The target is riboflavin kinase from Alphaproteobacteria: MARQIITGTLFTGVGQATGFTRMDWAREAFQARVGIDPFPGTVNLRIDDEEAQAGWVRVRASAGIVIQPPRSDWCNARCYRARIAGSIEAAIVLPEIGGYPKDQVELIAPVGVRAALGIADGDRVSIEVEIDD

The starting binder is a nanobody, numbered sequentially along its chain: QVQLVESGGGLVQAGGSLRLSCAASGSTLSGFFVGWYRQAPGKQRDFLAVIISPSSIDYADSVKGRFTISRDNAKNTAYLQMNSLKVEDTAVYYCAAFPPFSFFQIYWGQGTQVTVSS

Predicted structure:
């Protein structure tokens, strides 16, 4: 298992995912497949420098862990286990659909990351991402 | 929960222009990502353009510079302005809306046919 470090800027994203992080089927799938029972919502990082963007390309080239929802008219999520700021076990969640922003990394975590790390929008945050060989 | 209806398709000569509309009902598009996609016979559905906010718009390389996505939240409608149309732009065009609370859920329209003649 290789690892990729990405540093980005915390922001409040359009995809505030409190709804799906509370669905029984989704919580069970995240826990079974990536070991995370998500705190409501997601953590969003803007990646806007060349190094972070190159790292994100390498992550997206990896297969990851695909979660298929129970409805055929919904899209899959591709997930990658990650660690936020060296301490919080988390997972990247990426919808498998064209047009999702390429400069945004969205994560679930078992705790409220802002409160746990004492961080706010605009702060720089590093994540370490597990990727396939 | 939200229903999308595309309109504005039709027959147009190569080099021409069309403006597609995606009217939403049942819920406001405010805060949704809205995207345009197309599917030619026997091909996969291709991404064309997405608008997240007035300052967050992206295009597929194949349409960059020719197509412009926009939205009018007061009319609850998104648009795709298509200029310099080519025969290879012939397809069924779909809009999609992505709710802000759901990674998995996508609302699709029924599609509108665009045919570009040489």
């Amino acid at each position: 298992m290789a690892r990729q470090i990405i540093t980005g800027t915390l922001f409040t994203g359009v995809g505030q995912a409190t709804g799906f992080t509370r669905m029984d089927w989704a919580r069970e799938a995240f826990q079974a497949r990536v070991g995370i029972d998500p705190f409501p919502g997601t953590v969003n990082l803007r990646i806007d420098d060349e190094e972070a963007q190159a790292g994100w390309v390498r992550v997206r080239a990896s297969a990851g862990i695909v979660i298929q929802p129970p409805r055929s008219d919904w899209c899959n999520a591709r997930c990658y286990r990650a660690r936020i700021a060296g301490s919080i076990e988390a997972a990247i969640v990426l919808p498998e659909i064209g047009g999702y922003p390429k400069d945004q990394v969205e994560l679930i975590a078992p705790v409220g990351v802002r409160a746990a790390l004492g961080i706010a929008d605009g702060d720089r945050v590093s994540i370490e991402v597990e990727i396939d060989d | 929960q939200v229903q999308l209806v595309e309109s504005g398709g039709g027959l147009v000569q190569a080099g021409g222009s069309l403006r597609l509309s995606c009217a939403a009902s049942g819920s406001t598009l405010s805060g949704f990502f809205v995207g345009w996609y197309r599917q030619a016979p026997g091909k996969q559905r291709d991404f064309l353009a997405v608008i997240i906010s007035p300052s967050s718009i992206d295009y597929a390389d194949s349409v960059k510079g020719r197509f412009t996505i926009s939205r009018d939240n007061a009319k609850n409608t998104a648009y795709l302005q298509m200029n310099s149309l080519k025969v290879e732009d012939t397809a069924v065009y779909y809009c999609a809306a992505f709710p802000p609370f759901s990674f998995f859920q996508i609302y699709w329209g029924q599609g509108t046919q665009v045919t570009v003649s040489s």

None of these binders has been made or tested, so all structures and outcomes are computed rather than measured.

The first mutant is p.Gly31Asn/p.Phe33Gln, in the binder's CDR1. Gly31 grazes target Val14, and Phe33 rests against target Tyr100 and Pro101. Does this mutant outperform the running best, here the starting design?

Result: No, it is predicted to underperform badly, and no reliable bound structure emerges. A polar amide probably replaces the ring poorly, though either mutation could be responsible.

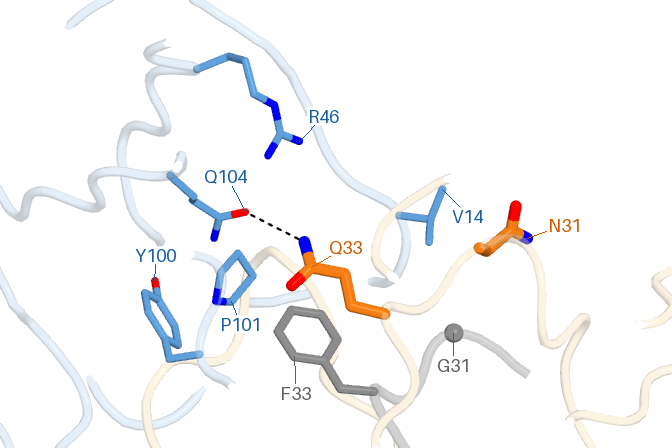
The p.Gly31Asn/p.Phe33Gln sites, with old side chains gray, new ones orange, and target residues including Val14, Tyr100 and Pro101 blue. Here and below, any dashes link polar atoms that lie close in one sampled model; some don't hold up in repeat predictions, and the text doesn't count them.

In CDR3, binder Phe104 nestles among target Phe20, Trp25, Phe30, Pro69, Trp74 and Ala77, and shares a backbone hydrogen bond with target Cys75. Is p.Phe104Glu harmful or helpful?

Result: Very harmful, by prediction. The mutant cannot be placed with confidence, probably because burying a carboxylate among nonpolar side chains strips away its water without compensation.

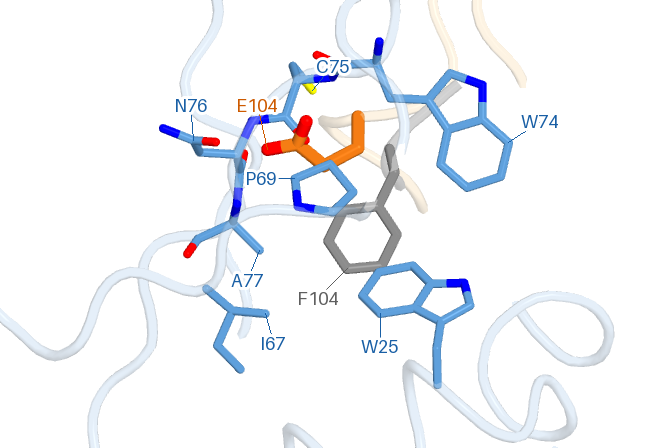
The p.Phe104Glu mutant laid onto the earlier pose, near target Trp25, Pro69 and Trp74.

Also in CDR3, Ser102 brushes target Phe20, while Ile106 lies against target Cys75 and Ile97. Is it true, as a colleague expects, that p.Ser102Gly/p.Ile106Phe binds more poorly than the running best?

Result: Yes, predicted binding is much poorer, and the pose is uncertain. Glycine may loosen the loop, or phenylalanine may crowd the space isoleucine fills.

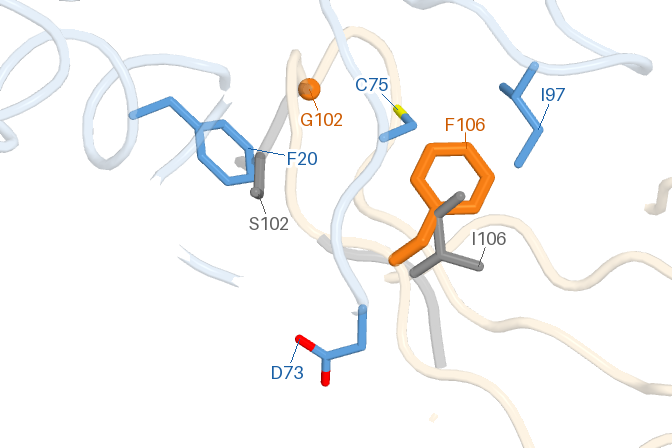
The p.Ser102Gly/p.Ile106Phe sites with target Phe20, Asp73, Cys75 and Ile97.

Suppose p.Phe104Lys replaces the binder ring that sits among the target's aromatic side chains. What happens to binding?

Result: Predicted binding drops sharply, leaving no dependable contacts to inspect. Since both signs of charge fare badly, the pocket seems to need a nonpolar occupant.

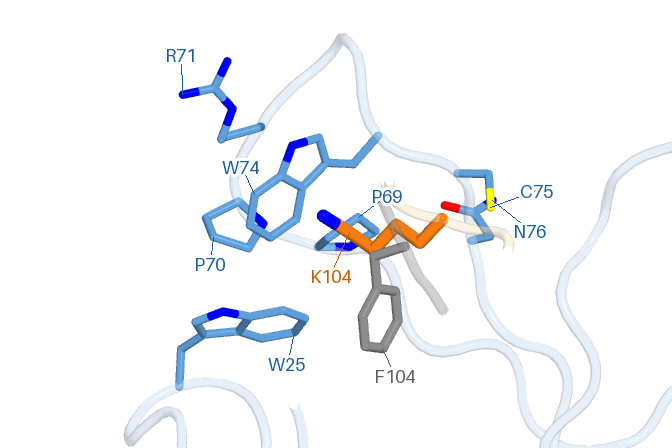
The p.Phe104Lys mutant laid onto the earlier pose, near target Trp25, Pro69 and Trp74.

Binder Pro100, in CDR3, lightly touches target Val14, Gly15 and Ala17, while binder Phe104 fills the aromatic pocket. Were the binder to carry p.Pro100Leu/p.Phe104Leu, how would it fare?

Result: Worse than the running best, by prediction, with its placement unresolved. The loss is milder than with glutamate or lysine, perhaps because leucine keeps position 104 hydrophobic. Losing proline's rigidity may also contribute to the decline.

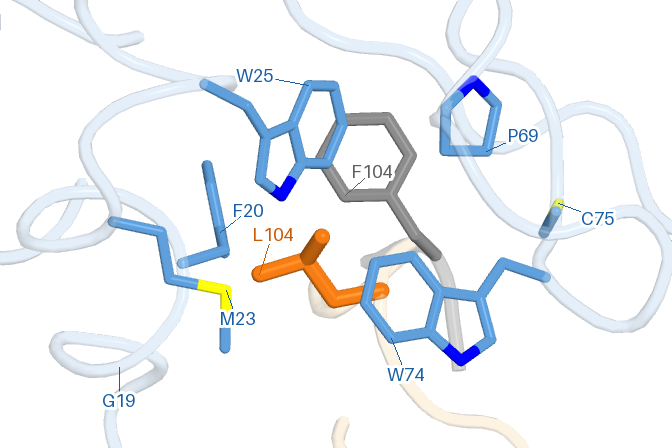
The p.Phe104Leu site with target Phe20, Trp25, Pro69 and Trp74.

The mutation p.Phe33Leu puts an aliphatic side chain where the binder's ring meets target Tyr100 and Pro101. Does this mutant outperform the running best?

Result: No, it is predicted to underperform, and its pose is unreliable. Hydrophobicity alone appears insufficient here; a flat ring may lie better against the target's proline.

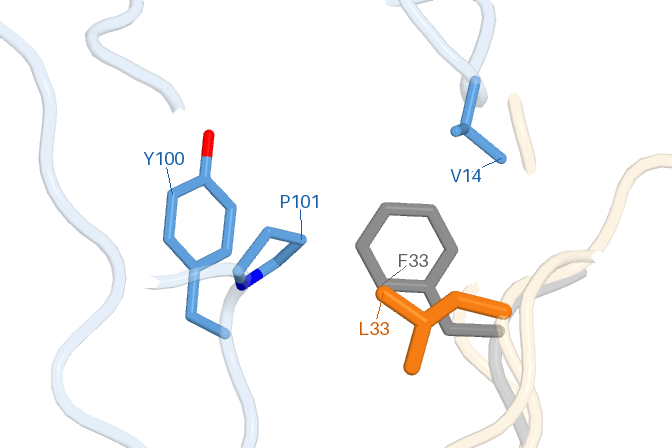
The p.Phe33Leu site with target Val14, Tyr100 and Pro101.

With p.Phe104Asp, a short acid replaces the binder ring beside target Trp25 and Trp74. Is this harmful or helpful?

Result: Strongly harmful in the prediction, which yields no trustworthy complex. Aspartate presumably shares glutamate's burial penalty while filling even less of the pocket.

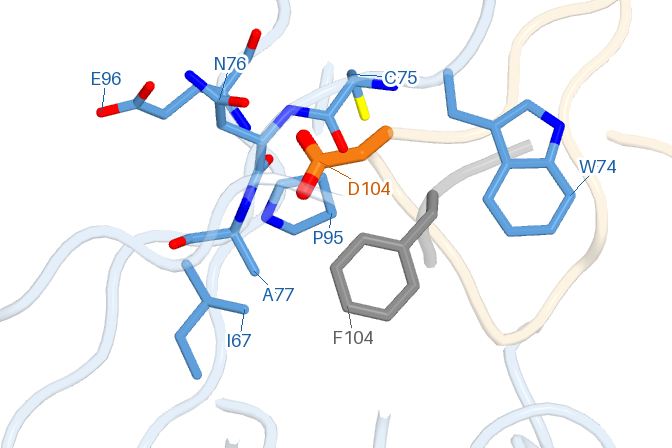
The p.Phe104Asp mutant laid onto the earlier pose, near target Trp74, Cys75 and Ala77.

Binder Gly31 skims target Val14, and binder Ile106 contacts target Cys75 and Ile97. A colleague expects p.Gly31Ser/p.Ile106Phe to weaken binding; does the prediction agree?

Result: Yes, computed binding is far weaker, with no settled pose. Two poor mutants now share phenylalanine at binder position 106, which suggests crowding, although neither isolates it.

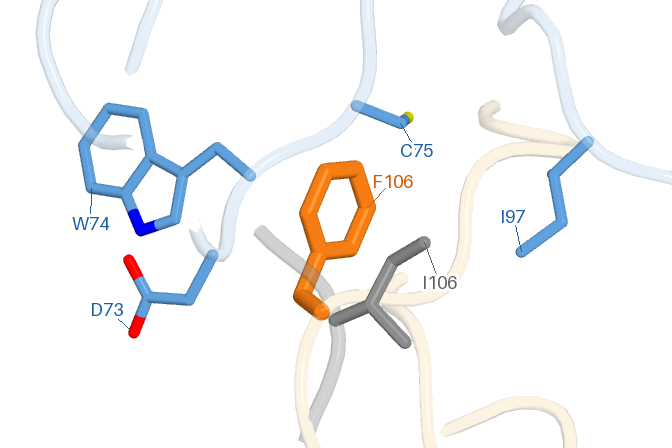
The p.Ile106Phe site laid onto the earlier pose, with target Asp73, Trp74, Cys75 and Ile97.

Take p.Gly31Lys/p.Ile106Met, which alters the same two binder residues, one near target Val14 and the other against target Cys75 and Ile97. What happens to binding?

Result: Predicted binding falls steeply, and the contacts cannot be assigned. Methionine may fit less well than a compact, branched side chain. However, every mutant lacking binder Gly31 has also fared badly, so glycine's backbone freedom could matter.

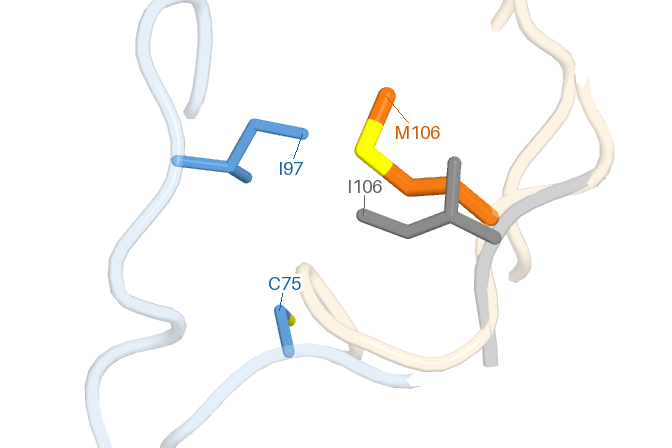
The p.Ile106Met site laid onto the earlier pose, with target Cys75 and Ile97.

Ile52, in CDR2, leans on target Pro101, and Gln105, in CDR3, on target Trp74. How would a binder carrying p.Ile52Thr/p.Gln105Arg fare?

Result: Better, by prediction, and it becomes the running best. Binder Thr52 only grazes target Pro101, whereas Arg105 keeps target Trp74 and adds target Phe20, which binder Phe103 stops contacting. Arginine's long chain and flat guanidinium group suit aromatic surfaces, a plausible explanation, but neither mutation can be credited alone.

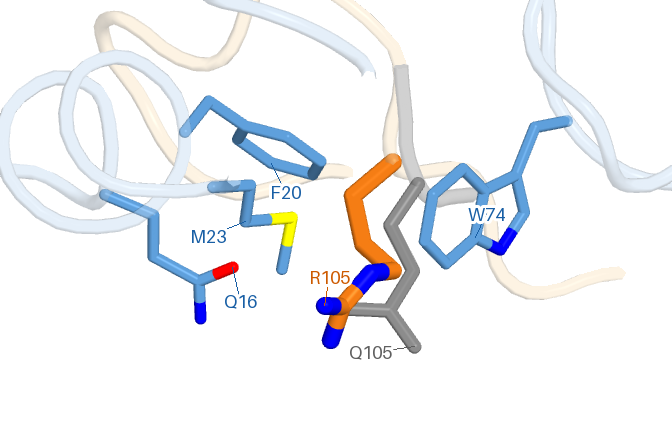
The p.Gln105Arg site with target Gln16, Phe20, Met23 and Trp74.

In the new running best, binder Phe33 sits against target Pro101. Does adding p.Phe33Ile produce a mutant that outperforms it?

Result: No, it is predicted to underperform. Isoleucine still reaches target Pro101, and binder Pro100 gains contact with target Val14. As with leucine, the likely shortfall is the missing aromatic face.

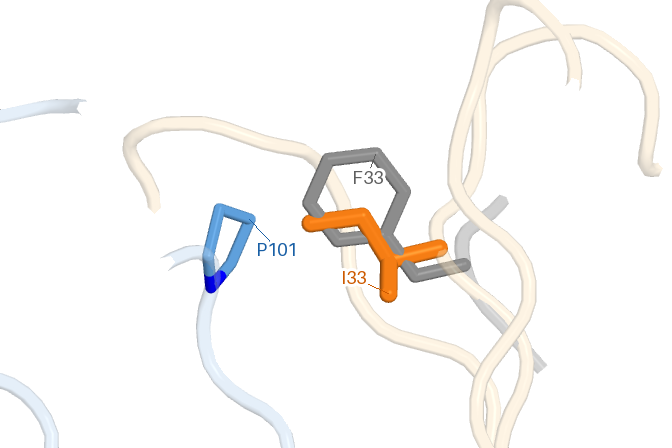
The p.Phe33Ile site with target Pro101.

Binder Phe101, in CDR3, currently contacts target Phe11, Gly13, Asn44, Gln104 and Glu106, and its backbone hydrogen-bonds to that of target Ala17. Is p.Phe101Gln harmful or helpful?

Result: Helpful, by prediction, so it is carried forward. Gln101 lies against target Ala17 and Thr42, hydrogen-bonds to Thr42 and the Ala17 backbone, and pairs its own backbone with that of target Phe20. An amide probably suits this partly polar patch better than a ring does.

Elsewhere, binder Phe103 regains target Phe20, and binder Trp108 hydrogen-bonds to the backbone of target Asp73. Binder Phe104 and Arg105 lose contact with target Phe20, and Phe104 also with target Trp74.

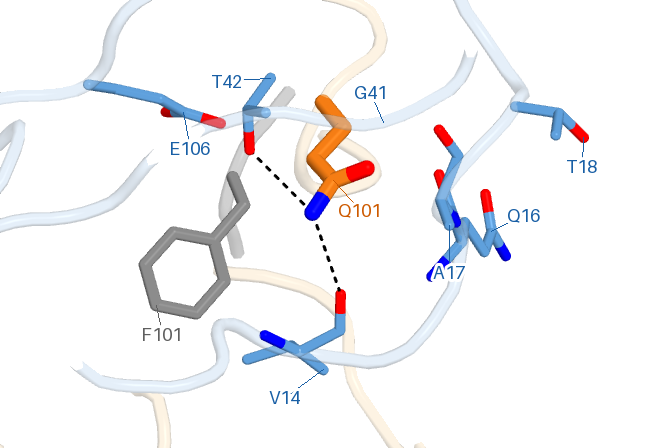
The p.Phe101Gln site with target Val14, Ala17, Thr42 and Glu106.

In CDR3, Phe98 touches target Ile97, and Arg105 touches target Trp74. Is it true, as a colleague predicts, that p.Phe98Trp/p.Arg105Tyr binds more poorly than the running best?

Result: Yes, modelled binding is much poorer. Trp98 retains target Ile97, and Tyr105 spreads across target Phe20, Met23 and Trp74, but binder Trp108 loses its hydrogen bond to target Asp73. The new rings may shift the loop unfavorably, though the contacts hardly explain so large a drop.

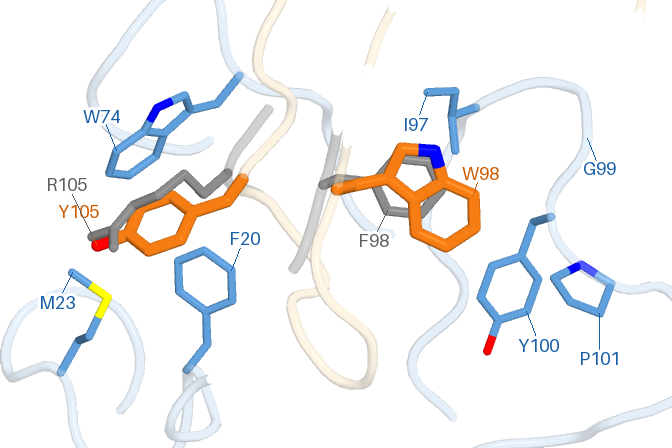
The p.Phe98Trp/p.Arg105Tyr sites with target Phe20, Met23, Trp74 and Ile97.

Binder Phe103, in CDR3, reaches target Phe20, Phe30, Thr42, Val93, Pro95, Glu106 and Ile108, while binder Ile106 meets target Cys75 and Ile97. What happens to binding with p.Phe103Ala/p.Ile106Val?

Result: Predicted binding increases, making this the running best. Ala103 keeps only target Phe20, and Val106 retains both partners. Binder Gln101 gains contacts with target Gly13 and Asn44 and a hydrogen bond to target Gln104. Smaller side chains may let the loop seat better, although their separate contributions are unknown.

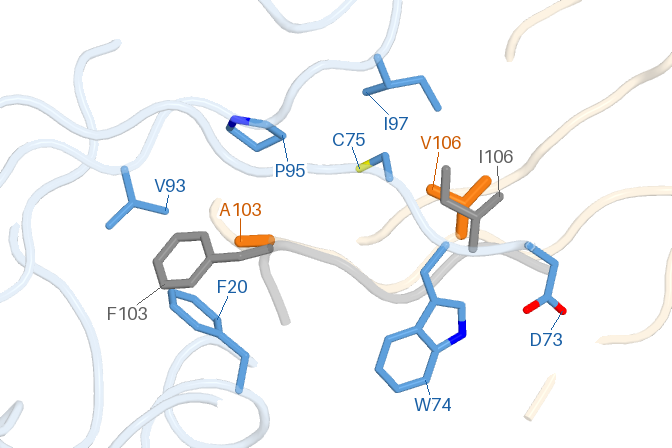
The p.Phe103Ala/p.Ile106Val sites with target Phe20, Cys75, Val93, Pro95 and Ile97.

Binder Arg105 still rests on target Trp74. Were the binder to carry p.Arg105Ile, how would it fare?

Result: About on par, by prediction, so arginine stays. Isoleucine keeps the same contact, suggesting that covering the tryptophan matters more here than positive charge.

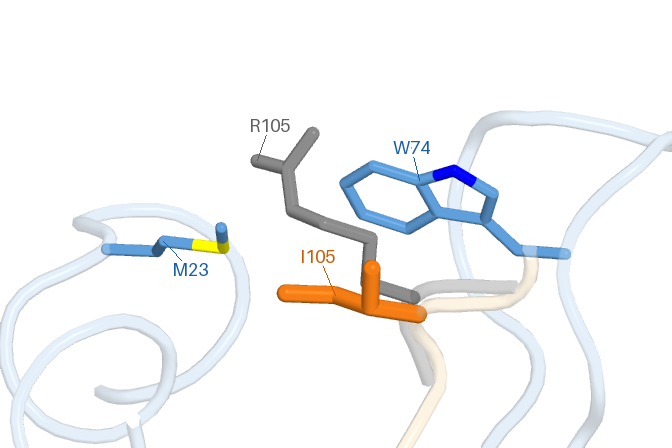
The p.Arg105Ile site with target Met23 and Trp74.

The overall best carries p.Ile52Thr/p.Phe101Gln/p.Phe103Ala/p.Gln105Arg/p.Ile106Val. It is predicted to bind far better than the starting design, with a confidently modelled interface.

Its sequence is: QVQLVESGGGLVQAGGSLRLSCAASGSTLSGFFVGWYRQAPGKQRDFLAVITSPSSIDYADSVKGRFTISRDNAKNTAYLQMNSLKVEDTAVYYCAAFPPQSAFRVYWGQGTQVTVSS

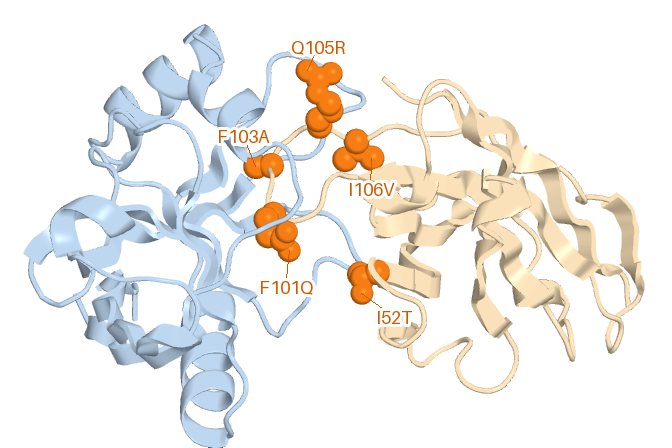
The final complex, with the target pale blue, the binder pale orange and side chains that differ from the start as orange spheres.

The predictions favor an interface led by CDR3, with binder Phe104 in the pocket lined by target Phe20, Trp25, Phe30 and Trp74, and its backbone bonded to target Cys75. At binder position 101 they prefer glutamine, which ends up hydrogen-bonded to target Gln104 and the target's Val14 backbone. Small Ala103 and compact Val106 are favored as a pair, while arginine or isoleucine at binder position 105 can cover target Trp74.

Around this core, the predictions favor an aromatic ring at binder position 33 against target Pro101. Binder Tyr37, Phe47, Val50 and Phe98 cover the target stretch from Ile97 to Tyr100, although their individual importance is untested. The changes to avoid in the binder are charge at 104 and aliphatic replacements at 33. Paired mutations also suggest caution about replacing Gly31, putting phenylalanine or methionine at 106, or combining Trp98 with Tyr105.